User: Which surface of the target does the binder cover? The target is a four helix bundle protein from the Patescibacteria group, possibly just one domain of it, and the binder is a 77-residue minibinder.

Target sequence: MAESYKNLKIWNDSINLTVDIYSLTKKFPKDEIFGTVSQLRRAVVSISSNIAEGSSRPSKKDYTRFIDISIGSLHEVENLLEITYKLEYISKNDYVKLMGDIQKLGVSIGGFRKYLMKP

Starting binder: MTVLEKQLPQSKARMAEDPSPSQRAHVRGQIAFIRYEIALAREYLETEPDASEEKRARARRFIARNERAIREYEALL

Predicted starting complex, target first:
Amino acid sequence: MAESYKNLKIWNDSINLTVDIYSLTKKFPKDEIFGTVSQLRRAVVSISSNIAEGSSRPSKKDYTRFIDISIGSLHEVENLLEITYKLEYISKNDYVKLMGDIQKLGVSIGGFRKYLMKP
Amino acid sequence: MTVLEKQLPQSKARMAEDPSPSQRAHVRGQIAFIRYEIALAREYLETEPDASEEKRARARRFIARNERAIREYEALL
């Protein structure tokens, strides 16, 4: 049976974002393999990885620690997307869509964090 | 600080807290990912002979950093 975290909207949305970032970064200049491509891919994978890892922890307090790492990783993706847009690696249409997806995911992860912090 | 430089301390902390088969599998996955990125950078060096020395030097530094990171991850196992 699927792991409990696989039922979470935040986990599924983070996986979808990861697929989109991998597709997007295939279009970047070849020398970015050791630059922004690597940075973006590592940061975006970290979002879903920490949501999944936190779900195995025995307490909501421990889970929140991993969710905070996911939030930090989402901010890193947002920052790198801004940089790569300014470098003109990303079309305006892709940038607007992905920033929208990032904002929605951020709200969802924040809501989940708030749920975990309830007494 | 690069994303890699942030992620390694996180993995060290997790292994200290929970040295489980699941955490070991996660670390092995990280190593495999880094090896793939090294392979991509080596391929760049082989297939872009006209790349500037600056770009070639950046690729070599990327490879060296990632090889060090692999040794750090392997030490956790």

Expert: It covers a mostly helical face. One end holds the target's K30, D31, I33 and F34, the middle includes S38, Q39, R42 and E76, and the other end holds E53, R57, R65, F66 and I69. All structures and outcomes here are computed, and no experiment supports them. Each candidate is compared with its parent, the best design so far.

User: What happens with R14Y in the binder's first helix and N66D in its third?

Expert: The pair is computed to be unfavorable. Binder R14 hydrogen-bonds to target N50 and rests against target F66. Tyrosine lies against the target's R65, F66 and I69 but gives up that bond. Binder D66 also loses the asparagine's hydrogen bond to target R42. Either loss could be responsible.

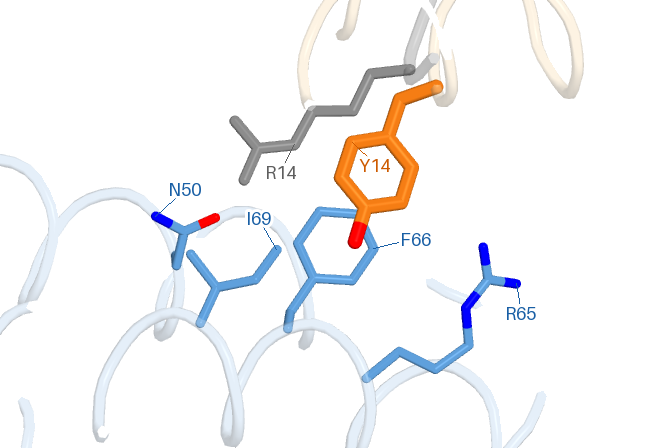
R14Y near target N50, R65, F66 and I69, with the old side chain gray, the new one orange and target residues blue. These views use one predicted model apiece and draw its polar contacts as dashes; the text goes by what most predictions agree on, which may be fewer bonds.

User: How about K6I in the first helix with F33W in the second?

Expert: Together they are expected to reduce affinity sharply. Isoleucine cannot keep binder K6's salt bridge to target E76, and binder Q7 loses its hydrogen bond to the backbone of target R42. The larger ring at binder 33 reaches target V45 as well as R42. The polar losses may outweigh that gain, but neither mutation is isolated.

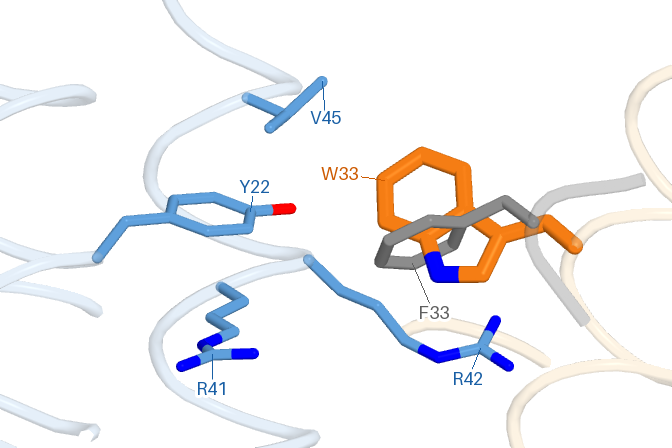
F33W with target Y22, R41, R42 and V45.

User: And Q23N, in the second helix?

Expert: This mutation is computed to be favorable, and the candidate becomes the parent. Binder Q23 hydrogen-bonds to target E53, whereas the shorter asparagine only grazes target E53 and R57. E53 now forms a salt bridge with binder R14 and a hydrogen bond with binder S22. Shortening the side chain may free it for better partners, though binder R14 and N66 lose their hydrogen bonds to target N50 and R42, respectively.

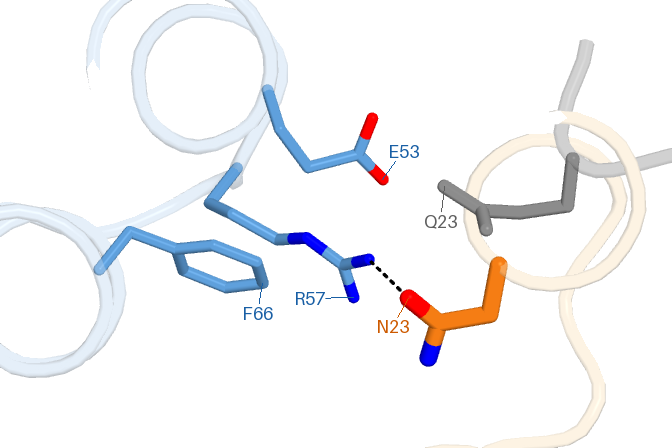
Q23N with target E53, R57 and F66.

User: What does Q7R in the first helix do alongside E37I in the second?

Expert: A large reduction in affinity is expected. Binder Q7 hydrogen-bonds to target R42, including its backbone. Arginine instead reaches the target's S46, S73 and E76, but brings positive charge close to R42, while binder K6 loses its bridge to E76. At binder 37, isoleucine touches target S38 but gives up the glutamate's hydrogen bond there and its salt bridge to R42. Both mutations plausibly make the surroundings less suitable for that target arginine.

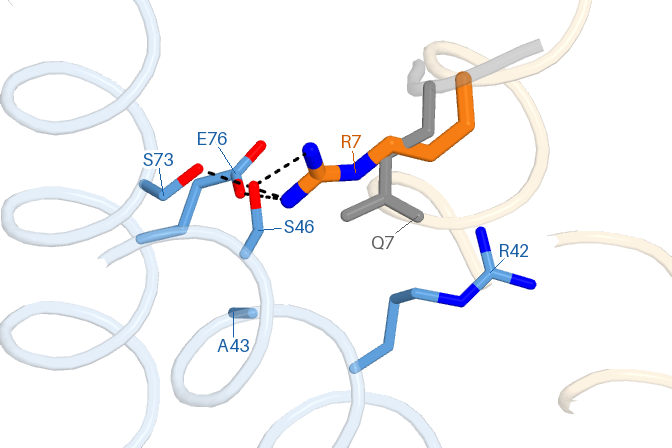
Q7R with target R42, A43, S46, S73 and E76.

User: What about L4G, near the start of the first helix?

Expert: On this parent it is computed to be strongly unfavorable. Binder L4 lies against target R42, and with glycine the complex has no reliable predicted arrangement. Glycine removes the side chain and tends to loosen helices, either of which might matter in this setting.

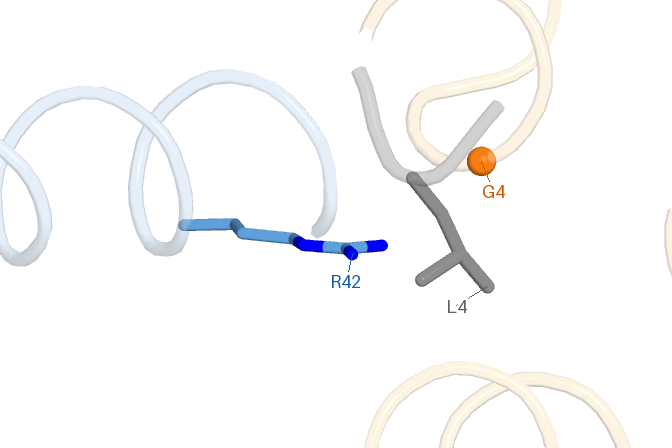
L4G beside target R42.

User: How does R14M fare with R58V, in the third helix?

Expert: The candidate is expected to reduce affinity greatly. In the parent, binder R14 bridges to target E53 and touches target F66, while binder R58 bridges to target D31 and touches target F34. The candidate cannot be placed with confidence, so its contacts are unknown. Neither replacement is charged, so losing salt bridges at both ends of the site is a plausible cause.

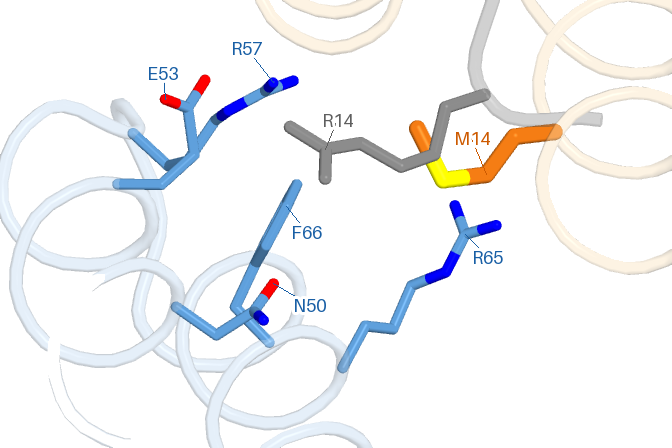
R14M with target N50, E53, R57, R65 and F66.

User: What comes of T2D, in the binder's opening loop, plus K6E?

Expert: These are computed to be highly unfavorable. Binder T2 only brushes target Q39, and aspartate makes no lasting contact. K6E replaces the salt bridge to target E76 with neighboring negative charges, suggesting repulsion. Binder L4 also leaves target R42, and binder R14 trades its bridge to target E53 for a hydrogen bond to N50.

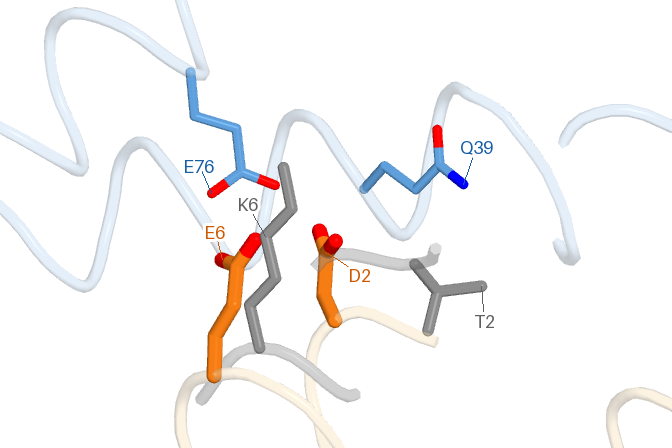
K6E and T2D with target Q39 and E76.

User: And V3A with E17D, both in the first helix?

Expert: Affinity is expected to fall steeply. Binder V3 nestles among the target's Q39, R42, A43 and E76. Alanine keeps the R42 contact and makes a backbone hydrogen bond to E76, but fills less space. Binder E17 bridges to target R65, which the shorter aspartate fails to do. Lost reach at either position could explain the result.

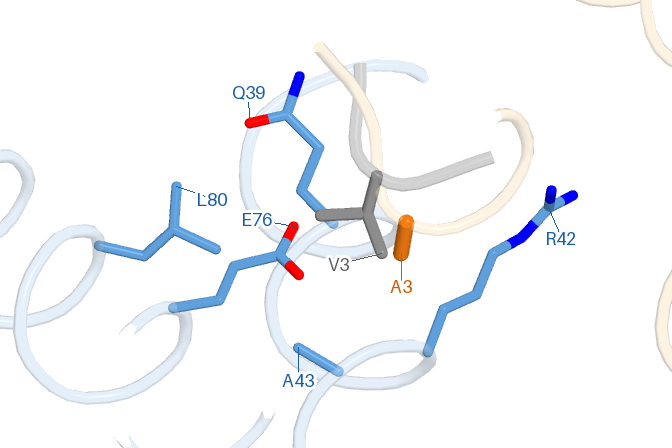
V3A with target Q39, R42, A43, E76 and L80.

User: What is the effect of Y44L, in the second helix?

Expert: It is computed to be very unfavorable. Binder Y44 spreads across the target's K30, D31 and F34, and the leucine candidate has no dependable predicted placement. A broad ring with a polar tip probably suits this partly charged, partly aromatic patch better than a branched aliphatic group.

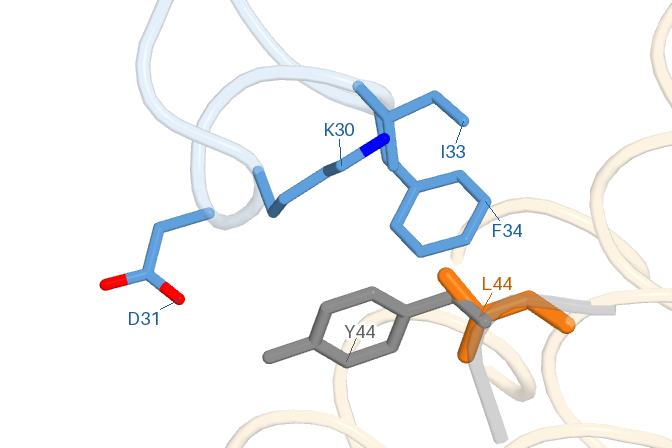
Y44L with target K30, D31, I33 and F34.

User: How about K55R, in the third helix?

Expert: The mutation is expected to reduce affinity. Binder K55 rests against target D31, and arginine keeps that contact while adding a salt bridge to it. The contacts do not explain the decline.

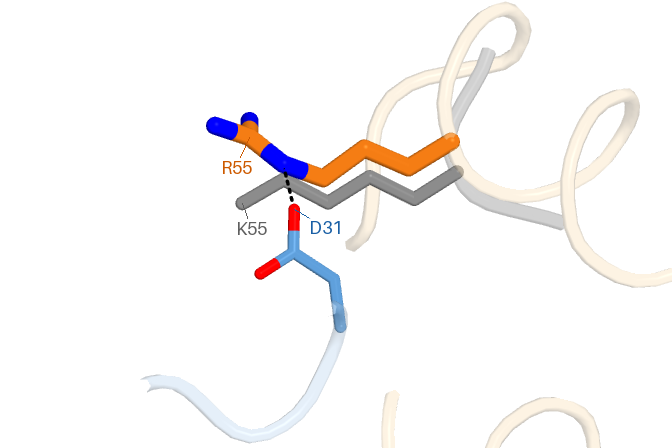
K55R beside target D31.

User: And S20A, in the loop after the first helix?

Expert: This one is computed to be unfavorable. Binder S20 just skims target R57, and alanine has no persistent target contact, while binder E37 settles against target S38. These small shifts explain little. Serine can cap the start of a helix, so the cost may lie within the binder.

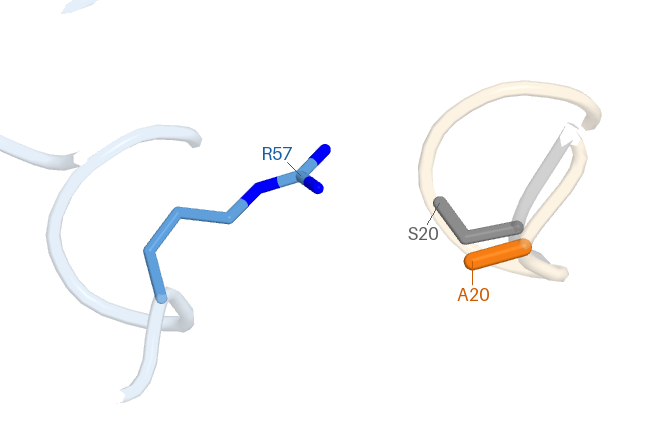
S20A beside target R57.

User: What about K6R with E48W, in the loop after the second helix?

Expert: The combination is expected to reduce affinity substantially. Binder R6 keeps the salt bridge to target E76 and lies more closely against it. Tryptophan at binder 48 touches target K30 but cannot keep the glutamate's salt bridge to it. That lost charge pair is the more visible suspect, though K6R may contribute.

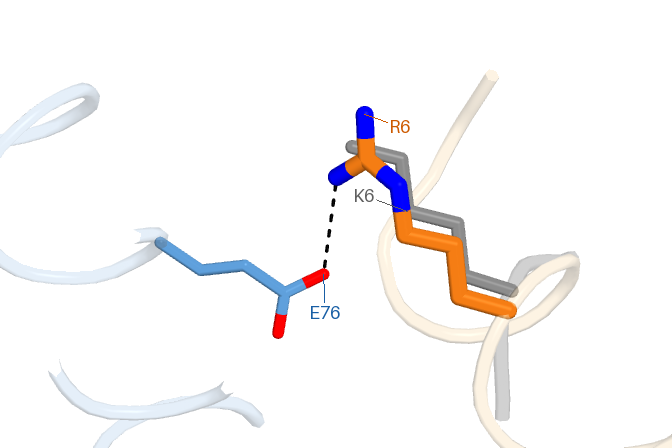
K6R beside target E76.

User: What does I34N do in the second helix?

Expert: It is expected to enhance affinity and is carried forward with Q23N. Binder I34 hardly meets target R42, whereas asparagine hydrogen-bonds to it, and binder N66 regains its own hydrogen bond to R42. An amide oxygen likely suits the arginine's charged tip better than a hydrocarbon does.

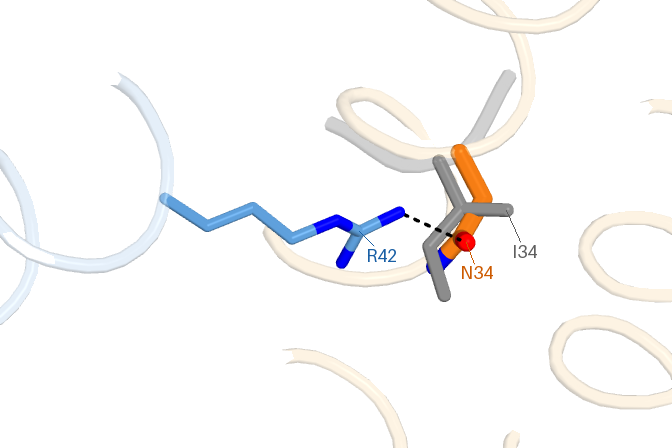
I34N beside target R42.

User: What does L4G do on this parent?

Expert: Here it is computed to be about neutral, and the parent stays. Glycine keeps only a trace of leucine's contact with target R42. Binder V3 shifts from the target's Q39 and R42 toward S73, binder K6 loses its bridge to target E76, and binder Q7 gains a hydrogen bond to R42. Since I34N is the only difference from the earlier L4G candidate, its added hold on R42 may make the leucine less necessary.

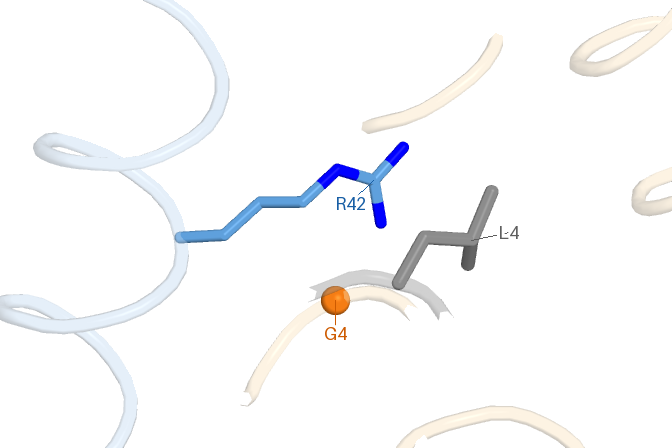
L4G next to target R42.

User: How does F33W fare with N66Q?

Expert: The pair is computed to be favorable, and both mutations join the parent. Binder F33 lies against the target's R41 and R42, and tryptophan extends that contact to V45. Binder Q66 gives up the asparagine's hydrogen bond and only skirts R42. The wider ring may supply the gain, but this is not isolated. F33W also appears in the unfavorable pair with K6I, so its partner mutation or its parent seems to matter.

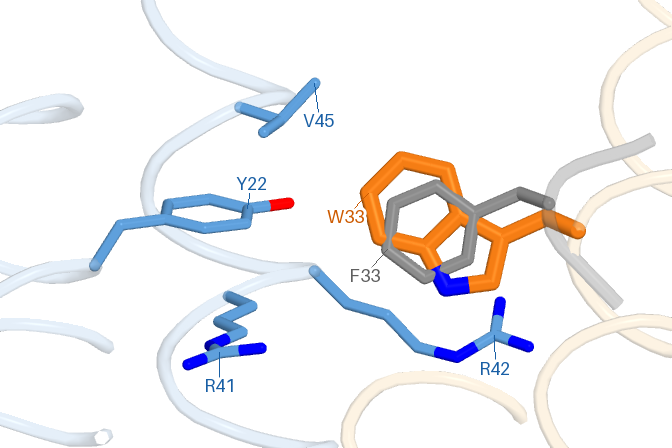
F33W among target Y22, R41, R42 and V45.

User: And L4F with A59E, in the third helix?

Expert: Expected affinity is reduced drastically. In the parent, binder L4 touches target R42 and binder A59 sits against target F34. The candidate yields no trustworthy arrangement. A bulky ring could crowd R42, or a glutamate could fit poorly against F34, and the two cannot be told apart.

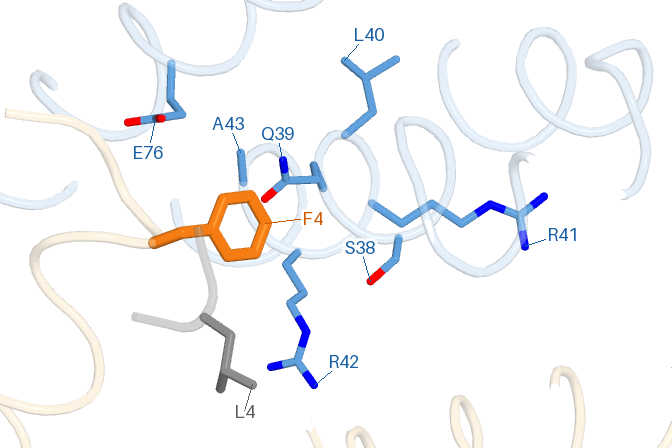
L4F, laid onto the parent's pose, with target S38, Q39, L40, R41, R42, A43 and E76.

User: Which design is best overall?

Expert: The one carrying Q23N, F33W, I34N and N66Q. It is computed to be far more favorable than the start, with a confidently predicted interface.

Final binder: MTVLEKQLPQSKARMAEDPSPSNRAHVRGQIAWNRYEIALAREYLETEPDASEEKRARARRFIARQERAIREYEALL

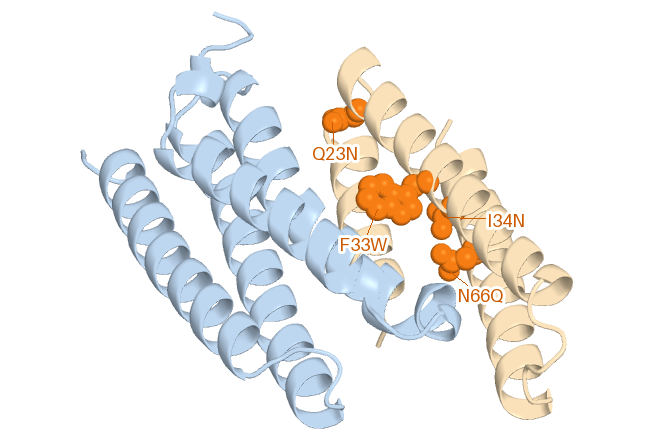
The final complex, with the target pale blue, the binder pale orange and side chains that differ from the start as orange spheres.

User: What does this target want from a binder?

Expert: The predictions favor surrounding target R42 with polar partners, binder Q7, N34 and E37, and with nonpolar bulk from V3, L4 and W33, although L4's importance depends on the parent. The target's F34 patch suits the aromatic binder residues Y44 and F62, with a small A59 alongside. A short amide at binder 23 appears to leave target E53 available to other partners.

Around the site, the favored design matches charges: binder K6 with target E76, binder R14 with target E53, binder E17 and D18 with target R65 and R57, binder E48 with target K30, and binder R58 with target D31. Support for these pairings comes mainly from combined mutations, so their individual worth is uncertain.

The predictions argue against placing like charges near target R42 or E76, trading salt bridges for hydrophobic side chains, or replacing binder Y44 with leucine. They also favor keeping binder S20 and K55, where even conservative substitutions are computed to be unfavorable.